A tryptophan lying just ahead of the active-site cysteines was the landmark of this site on a cyanobacterial (Cyanophyceae) thioredoxin. Neighbouring loops and a helix bearing a phenylalanine made up most of the remaining surface, which was met by a 65-residue minibinder.

Target sequence: MMMTTVTEDNFNQAVLASSGPVFVHFRAPWCGICRIASPILNSYQEQWPVPLRIFDVNADENFKLANQYQLTTLPTLLYIENGEVLHRIEGFESRNDLRDRLEAIACRYRLENAFVSRSA

Starting binder sequence: QKITTKRRGDVEVITYERGDNGMKRFRLGDKEFYATRGMLAMSKEKILAKLDDEQREVYLAALKL

Predicted structure:
């Protein structure tokens, strides 16, 4: 699965207006650990219980977005539902650290939606 | 992550260091902006072109620090 690149020009329409769960990956070409994050996010997209959209933003070229979200480090990952940032990951120590953080978000999602699943 | 601050008067430059992945925050009083390492590697002319008027004021003040 591929990440869709967004910019200041289309972020609101692509990301904030999206009705489903969204991850936004703030990265830059010089950020080596950002390259590690991409395949892990793509793998998680395949495992998410509903369609999950993953967007990436080049923070060097999208200065207004970097400022809007007050980035202090890269990568920064935002988990967004219905235009609201619900979780924020600012860097990570290892692949397992990132996987653990992503699993925590997925677990919260499953718990919040458990009553819907049980009624089906 | 290590946070260091250079300050003179109401001008501050805050550096967030996390290996090569850190960023800088430029402040002048209540005004501020954040910049990536890649943005700050550009020429002054290119940096100024990406900033709005308020951010330019902050950036230019910070260059004197």
């Amino acid at each position: 699965m591929m990440m869709t690149t967004v910019t200041e020009d289309n972020f609101n329409q692509a990301v904030l207006a999206s009705s489903g769960p969204v991850f936004v990956h703030f990265r830059a070409p010089w950020c080596g650990i950002c390259r590690i994050a991409s395949p892990i996010l793509n793998s998680y997209q395949e495992q998410w219980p509903v369609p999950l959209r993953i967007f990436d933003v080049n923070a060097d070229e999208n200065f207004k977005l970097a400022n809007q979200y007050q980035l202090t480090t890269l990568p920064t990952l935002l988990y967004i539902e219905n235009g609201e940032v619900l979780h924020r990951i600012e860097g990570f120590e290892s692949r397992n650290d990132l996987r653990d953080r992503l699993e925590a978000i997925a677990c919260r999602y499953r718990l919040e939606n458990a009553f819907v699943s049980r009624s089906a | 992550q290590k946070i260091t601050t250079k300050r003179r008067g109401d001008v501050e430059v805050i550096t967030y260091e996390r290996g090569d992945n850190g960023m800088k925050r430029f402040r002048l009083g209540d005004k501020e902006f954040y910049a990536t390492r890649g943005m700050l590697a550009m020429s002054k002319e290119k940096i100024l072109a990406k900033l709005d008027d308020e951010q330019r004021e902050v950036y230019l003040a910070a260059l004197k620090l």

All structures and outcomes described here were computed, and none was measured in an experiment.

In the starting complex, the binder's third strand ran along the target loop from L71 to L74, with binder N21 and M23 making main-chain hydrogen bonds to target L74 and T72. Binder Y16 and R18 met the same loop from the second strand. The target's tryptophan, W30, lay against binder N21 and R37, while its phenylalanine, F63, was surrounded by binder F33, M39, L51 and Q55. Binder Y34 and T36 added hydrogen bonds to target N67 and D60. Each variant was a single mutation of the baseline, meaning the best design up to that point.

F33T, in the binder's fourth strand, scored below the starting design. The phenylalanine had rested against target F63, and exchanging it for a small, polar threonine plausibly removed useful aromatic packing. The variant could not be placed reliably on the target, however, so that explanation was tentative. F33 stayed.

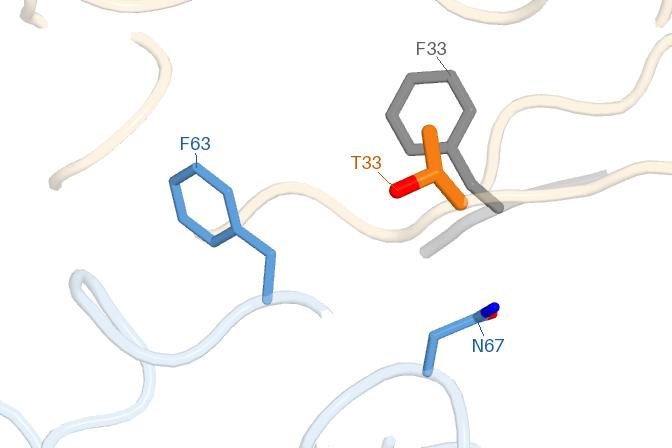
Binder mutation F33T beside target F63 and N67, with the old side chain in gray, the new one in orange and the target's residues in blue. Here and below, any dashes link polar atoms that lie close in one sampled model; the discussion ignores those that don't recur across predictions.

G22I, in the third strand, was predicted to boost binding greatly. The glycine had only grazed target W30, T72 and T73, and the isoleucine did no more than brush W30, so the informative changes lay around it. Binder N21 now hydrogen-bonded to target T73 through its side chain instead of its backbone, and gained a bond to the backbone of target L74. Binder Q1 reached the backbone of target T72, while binder R18 let go of target T73 and E90. A β-branched residue favors strand geometry far more than glycine does, so I22 may have steadied the strand in a position that suited its neighbour. This variant became the baseline.

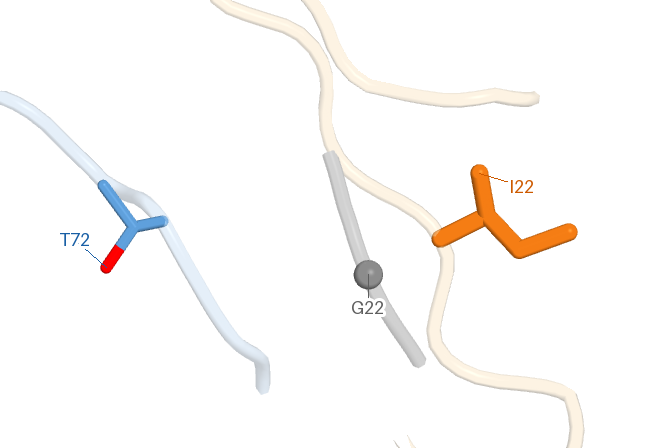
Binder mutation G22I, shown with target T72.

K64A, near the end of the binder's third helix, scored level with the new baseline. Neither lysine nor alanine made lasting contact with the target, which probably explained why removing the charge mattered so little. The mutation was not kept.

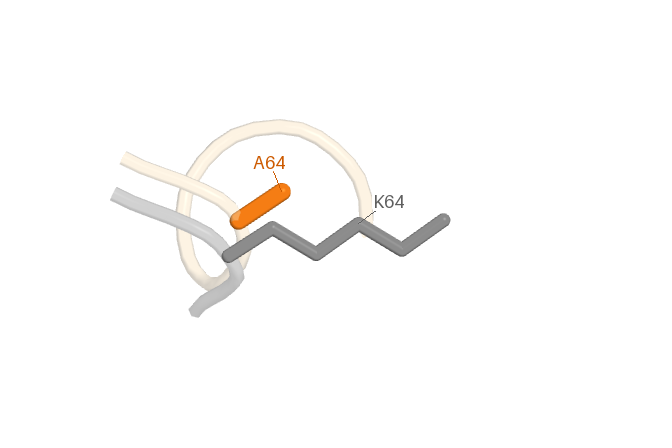
Binder mutation K64A, with no target residue near enough to be drawn.

G38S, in the first helix, was predicted to diminish binding sharply. The glycine had hydrogen-bonded to target D60 through its backbone. Serine instead pressed against D60 and made side-chain hydrogen bonds to it and to target W30, while binder M23 lost a contact with target L74. The new bonds looked attractive, but a side chain here may have obstructed the close approach of the main chain to the aspartate. The glycine was retained.

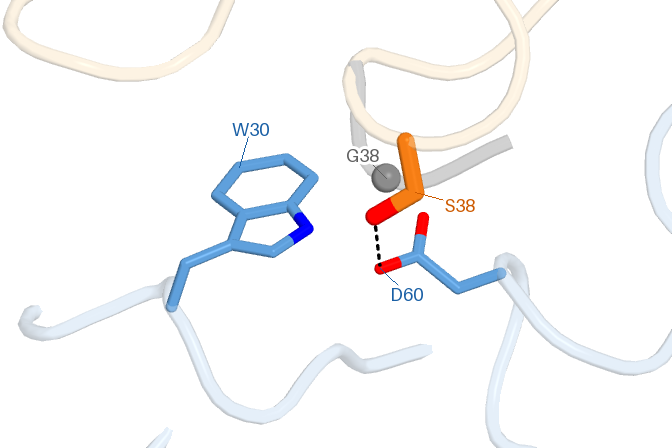
Binder mutation G38S, with target W30 and D60.

Y34I, in the fourth strand, left predicted binding about unchanged. The tyrosine had lain across target N67, Q70 and T72, whereas isoleucine touched Q70 and L71. Both made the backbone hydrogen bond to target N67, suggesting that the main chain mattered more here than the ring. Binder M23 again lost its contact with target L74, this time without evident cost, which made that contact a poor explanation for the G38S result. The baseline kept Y34.

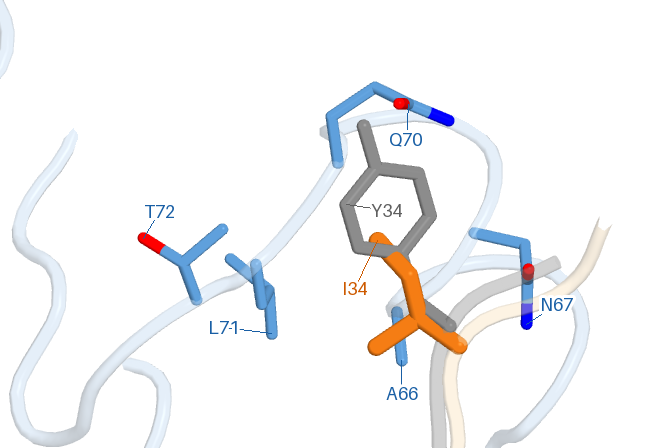
Binder mutation Y34I among target A66, N67, Q70, L71 and T72.

Q1Y, at the binder's N terminus, scored far below the baseline. The glutamine's hydrogen bond to the backbone of target T72 gave way to a tyrosine that leaned on target T73 and hydrogen-bonded to it. At the same time, binder N21 lost its own bond to T73. The bulky newcomer seemed to have competed for the threonine and displaced a more valuable interaction, and it was not carried forward.

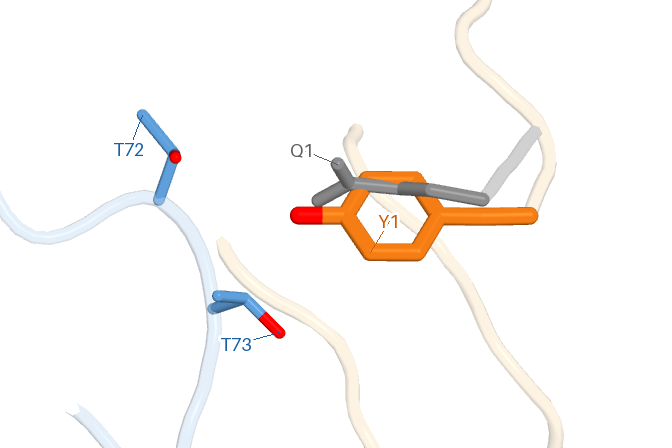
Binder mutation Q1Y, next to target T72 and T73.

N21L, in the third strand, was predicted to diminish binding severely. The asparagine had nestled against target W30 and L74 while hydrogen-bonding to T73 and the L74 backbone. Leucine is similar in size but has no side-chain donor or acceptor, and it found no stable contact with the target. The disturbance spread: binder Q1, M23 and F33 lost contacts with target T72, L74 and F63 respectively, although binder K50 gained one with F63. N21 thus looked like a polar anchor that positioned much of the interface, and it remained.

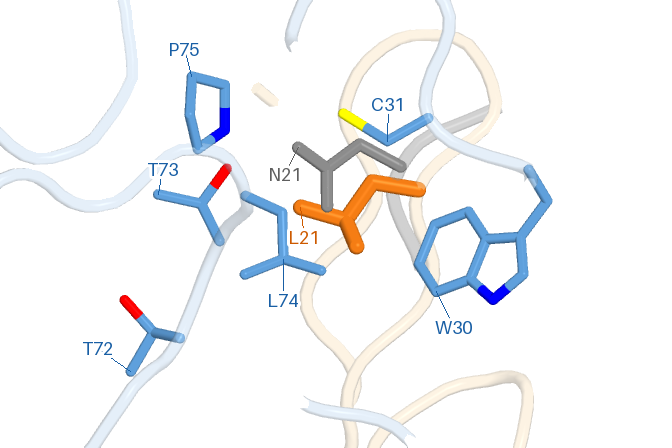
Binder mutation N21L, with target W30, C31 and the stretch from T72 to P75.

With M39Y, in the first helix, the design scored about the same as the baseline. Tyrosine lay against target F63 just as methionine had. There was apparently room for a ring on this side of the phenylalanine but no advantage in having one, so the baseline did not change.

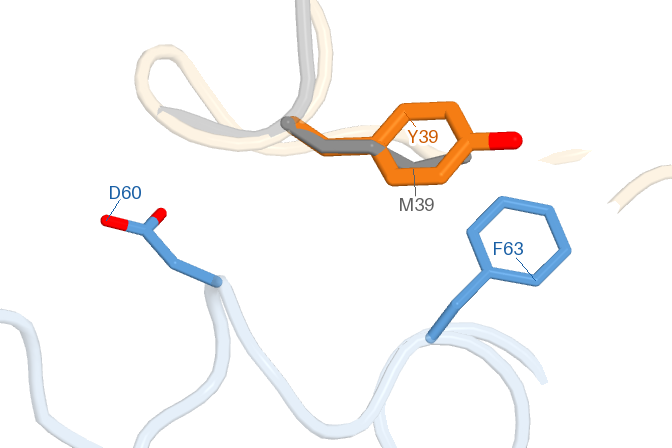
Binder mutation M39Y, near target D60 and F63.

Y16L, in the second strand, scored far below the baseline. Tyrosine had rested on target T72, which the shorter leucine scarcely reached. Binder Q1 also lost its hydrogen bond to the T72 backbone, and binder M23 its contact with target L74. The broad ring probably supported this edge of the interface in a way that leucine could not, and Y16 was kept.

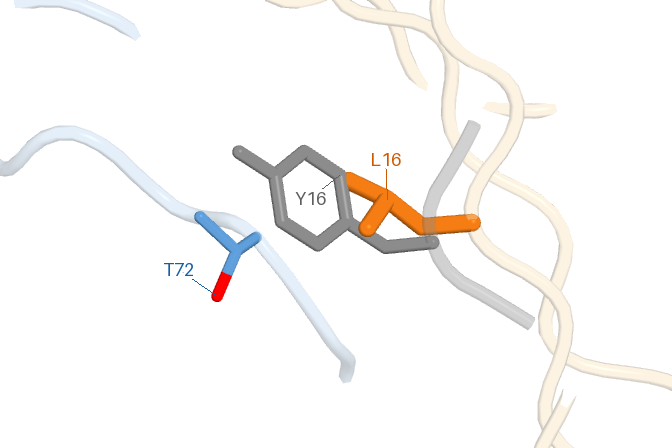
Binder mutation Y16L, shown with target T72.

F33T, now made in the design carrying I22, was predicted to diminish binding markedly. The threonine lost the contact with target F63 and only skimmed target N67, and binder Q55 came away from F63 as well. New contacts from binder Y34 to target A66 and from binder K50 to F63 evidently did not compensate. Having scored lower in both backgrounds, the mutation pointed to the F33 ring as an important part of the cluster around the target's phenylalanine. It was again discarded.

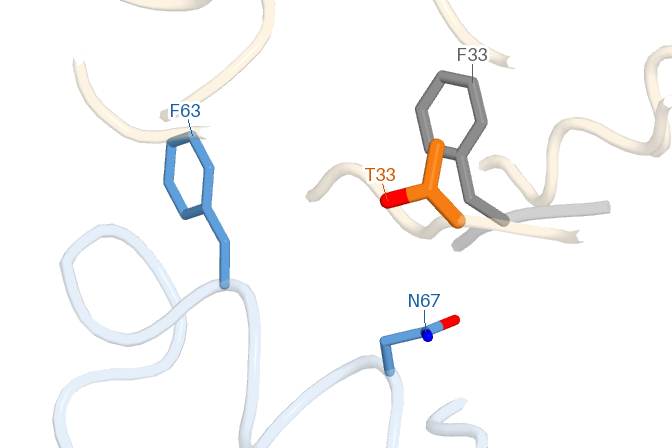
Binder mutation F33T, with target F63 and N67 alongside.

R37F, in the first helix, scored below the baseline. Both arginine and phenylalanine lay against target W30, so the contacts alone did not explain the loss. A flexible, positively charged side chain can interact favorably with an indole ring, and that may have suited the tryptophan better than a rigid, neutral one. R37 stayed.

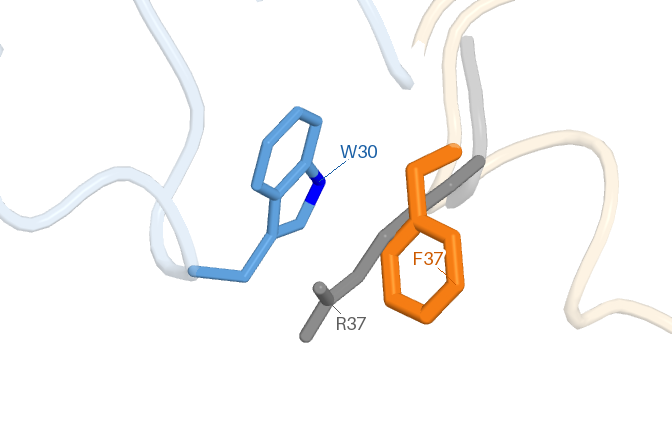
Binder mutation R37F, beside target W30.

Q1S, back at the N terminus, made no appreciable difference to predicted binding. Serine gave up the hydrogen bond to the backbone of target T72 and formed nothing lasting in its place. That bond therefore seemed dispensable, which supported the idea that Q1Y had suffered from the tyrosine's intrusion more than from the glutamine's absence. The baseline retained Q1.

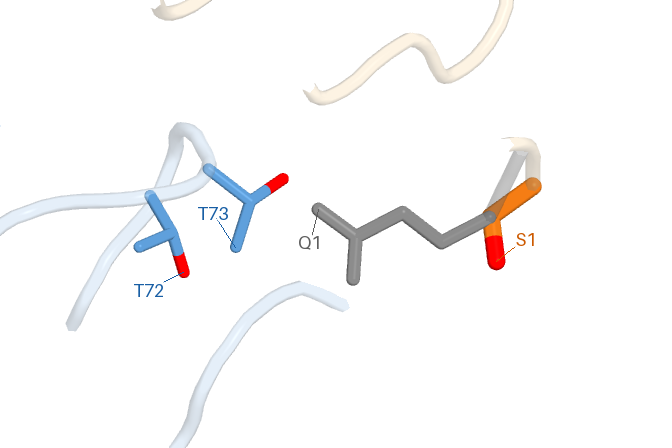
Binder mutation Q1S, with target T72 and T73.

Y34F, in the fourth strand, scored on a par with the baseline. Phenylalanine preserved the contacts with target N67, Q70 and T72, along with the backbone hydrogen bond to N67, so the hydroxyl appeared to add little. Tyrosine, phenylalanine and isoleucine had now all served about equally at this position, and the tyrosine was left in place.

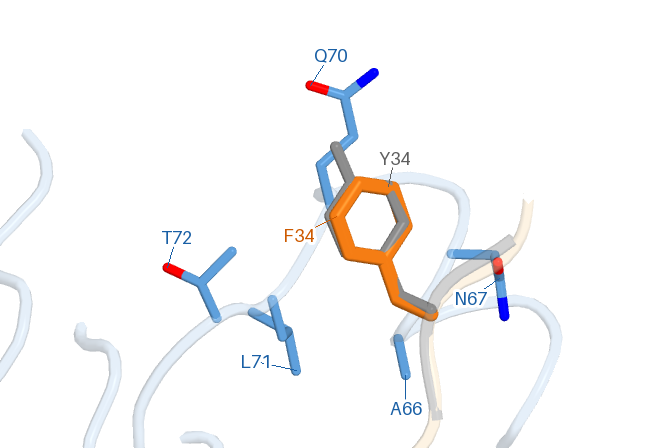
Binder mutation Y34F, shown with target A66, N67, Q70, L71 and T72.

Y16M, in the second strand, was predicted to diminish binding greatly. Unlike leucine, methionine maintained the contact with target T72, although binder M23 and Q55 lost touch with target L74 and F63 respectively. Merely reaching T72 was evidently not enough. Both replacements suggested a need for something particular to tyrosine, perhaps its flat, rigid ring, though neither separated the ring from the hydroxyl. Y16 was again retained.

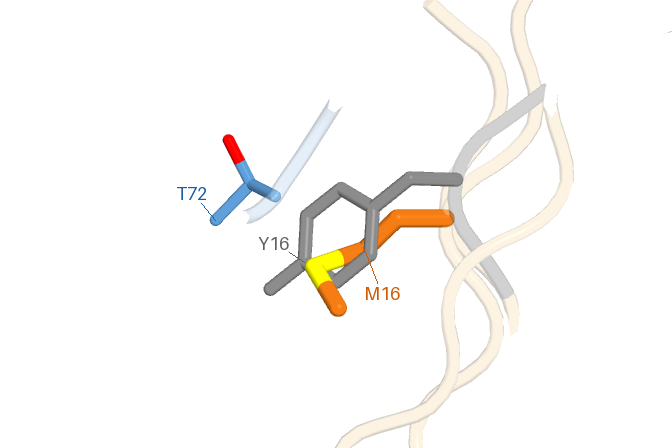
Binder mutation Y16M, next to target T72.

M39I, in the first helix, scored above the baseline. Isoleucine sat against target F63, as methionine and tyrosine both had, so no new contact accounted for the gain. Its compact, branched shape may have fitted beside the ring better than either the flexible methionine or the larger tyrosine. The mutation joined G22I in the new baseline.

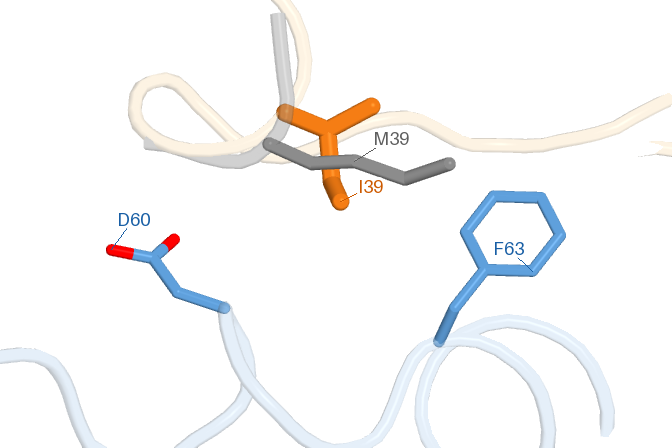
Binder mutation M39I, with target D60 and F63.

G38N, at the adjacent position, scored far below this baseline. Asparagine leaned on target D60 and hydrogen-bonded to it through its side chain, replacing the glycine's backbone bond. Serine had made much the same exchange with much the same result, strengthening the inference that the aspartate was best met by an unobstructed main chain. G38 remained.

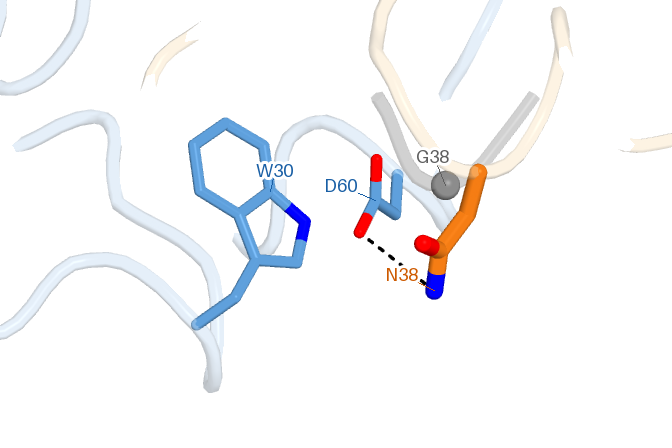
Binder mutation G38N, near target W30 and D60.

D20E, in the loop before the third strand, was predicted to leave binding essentially as it was. Aspartate and glutamate each made only glancing contact with target W30. Lengthening the side chain while keeping its charge apparently changed little at the rim of the site, and the mutation was not adopted.

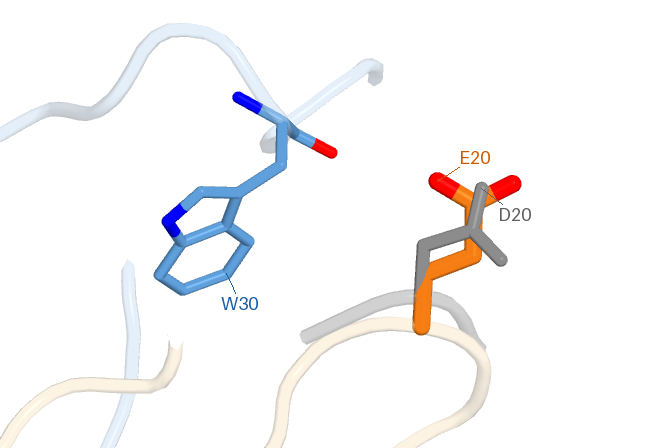
Binder mutation D20E, shown with target W30.

M23W, in the third strand, was predicted to diminish binding steeply. Methionine had fitted against target L71, T72 and T73, and tryptophan kept those contacts while extending to L74. Yet binder G38 lost its backbone hydrogen bond to target D60, the same bond that had disappeared with G38S and G38N. The large indole may have propped the two surfaces apart, gaining local contact at the expense of the overall fit. M23 was kept.

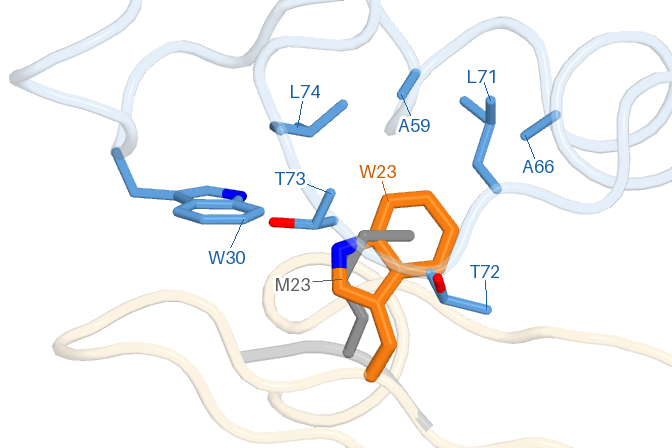
Binder mutation M23W among target W30, A59, A66 and the stretch from L71 to L74.

The best design overall carried G22I and M39I. It scored far above the starting design, and its interface was predicted with confidence.

Final binder sequence: QKITTKRRGDVEVITYERGDNIMKRFRLGDKEFYATRGILAMSKEKILAKLDDEQREVYLAALKL

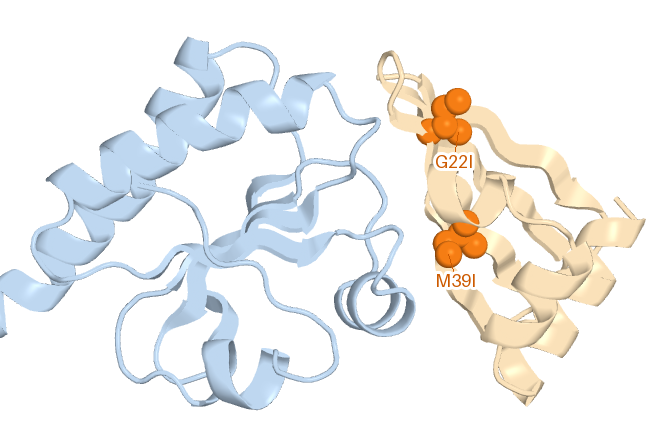
The whole final complex, with the target in pale blue, the binder in pale orange and the side chains that differ from the start as orange spheres.

Along the target's L71 to L74 loop, the predictions favored a binder strand with a hydrogen-bonding asparagine at position 21, isoleucine over glycine at 22 and a slender methionine at 23, flanked by tyrosine at 16. Around target F63 they favored an aromatic ring at binder position 33 and a compact, branched hydrophobic residue at 39, with binder L51 and Q55 completing the cluster. Target W30 was better served by arginine than by phenylalanine at binder position 37, and target D60 by the bare backbone of glycine at 38, alongside the hydrogen bond from binder T36, which was never varied. Binder position 34 accepted the other hydrophobic side chains tried, with its backbone bond to target N67 intact, and positions 1, 20 and 64 tolerated small or conservative replacements.

The changes to avoid, by these predictions, were added bulk at binder positions 1 and 23, a side chain at 38, loss of the aromatic residues at 16 and 33, and a hydrophobic replacement for the amide at 21. Extra contacts did not pay when they came at the cost of the hydrogen bonds made by binder N21 and G38.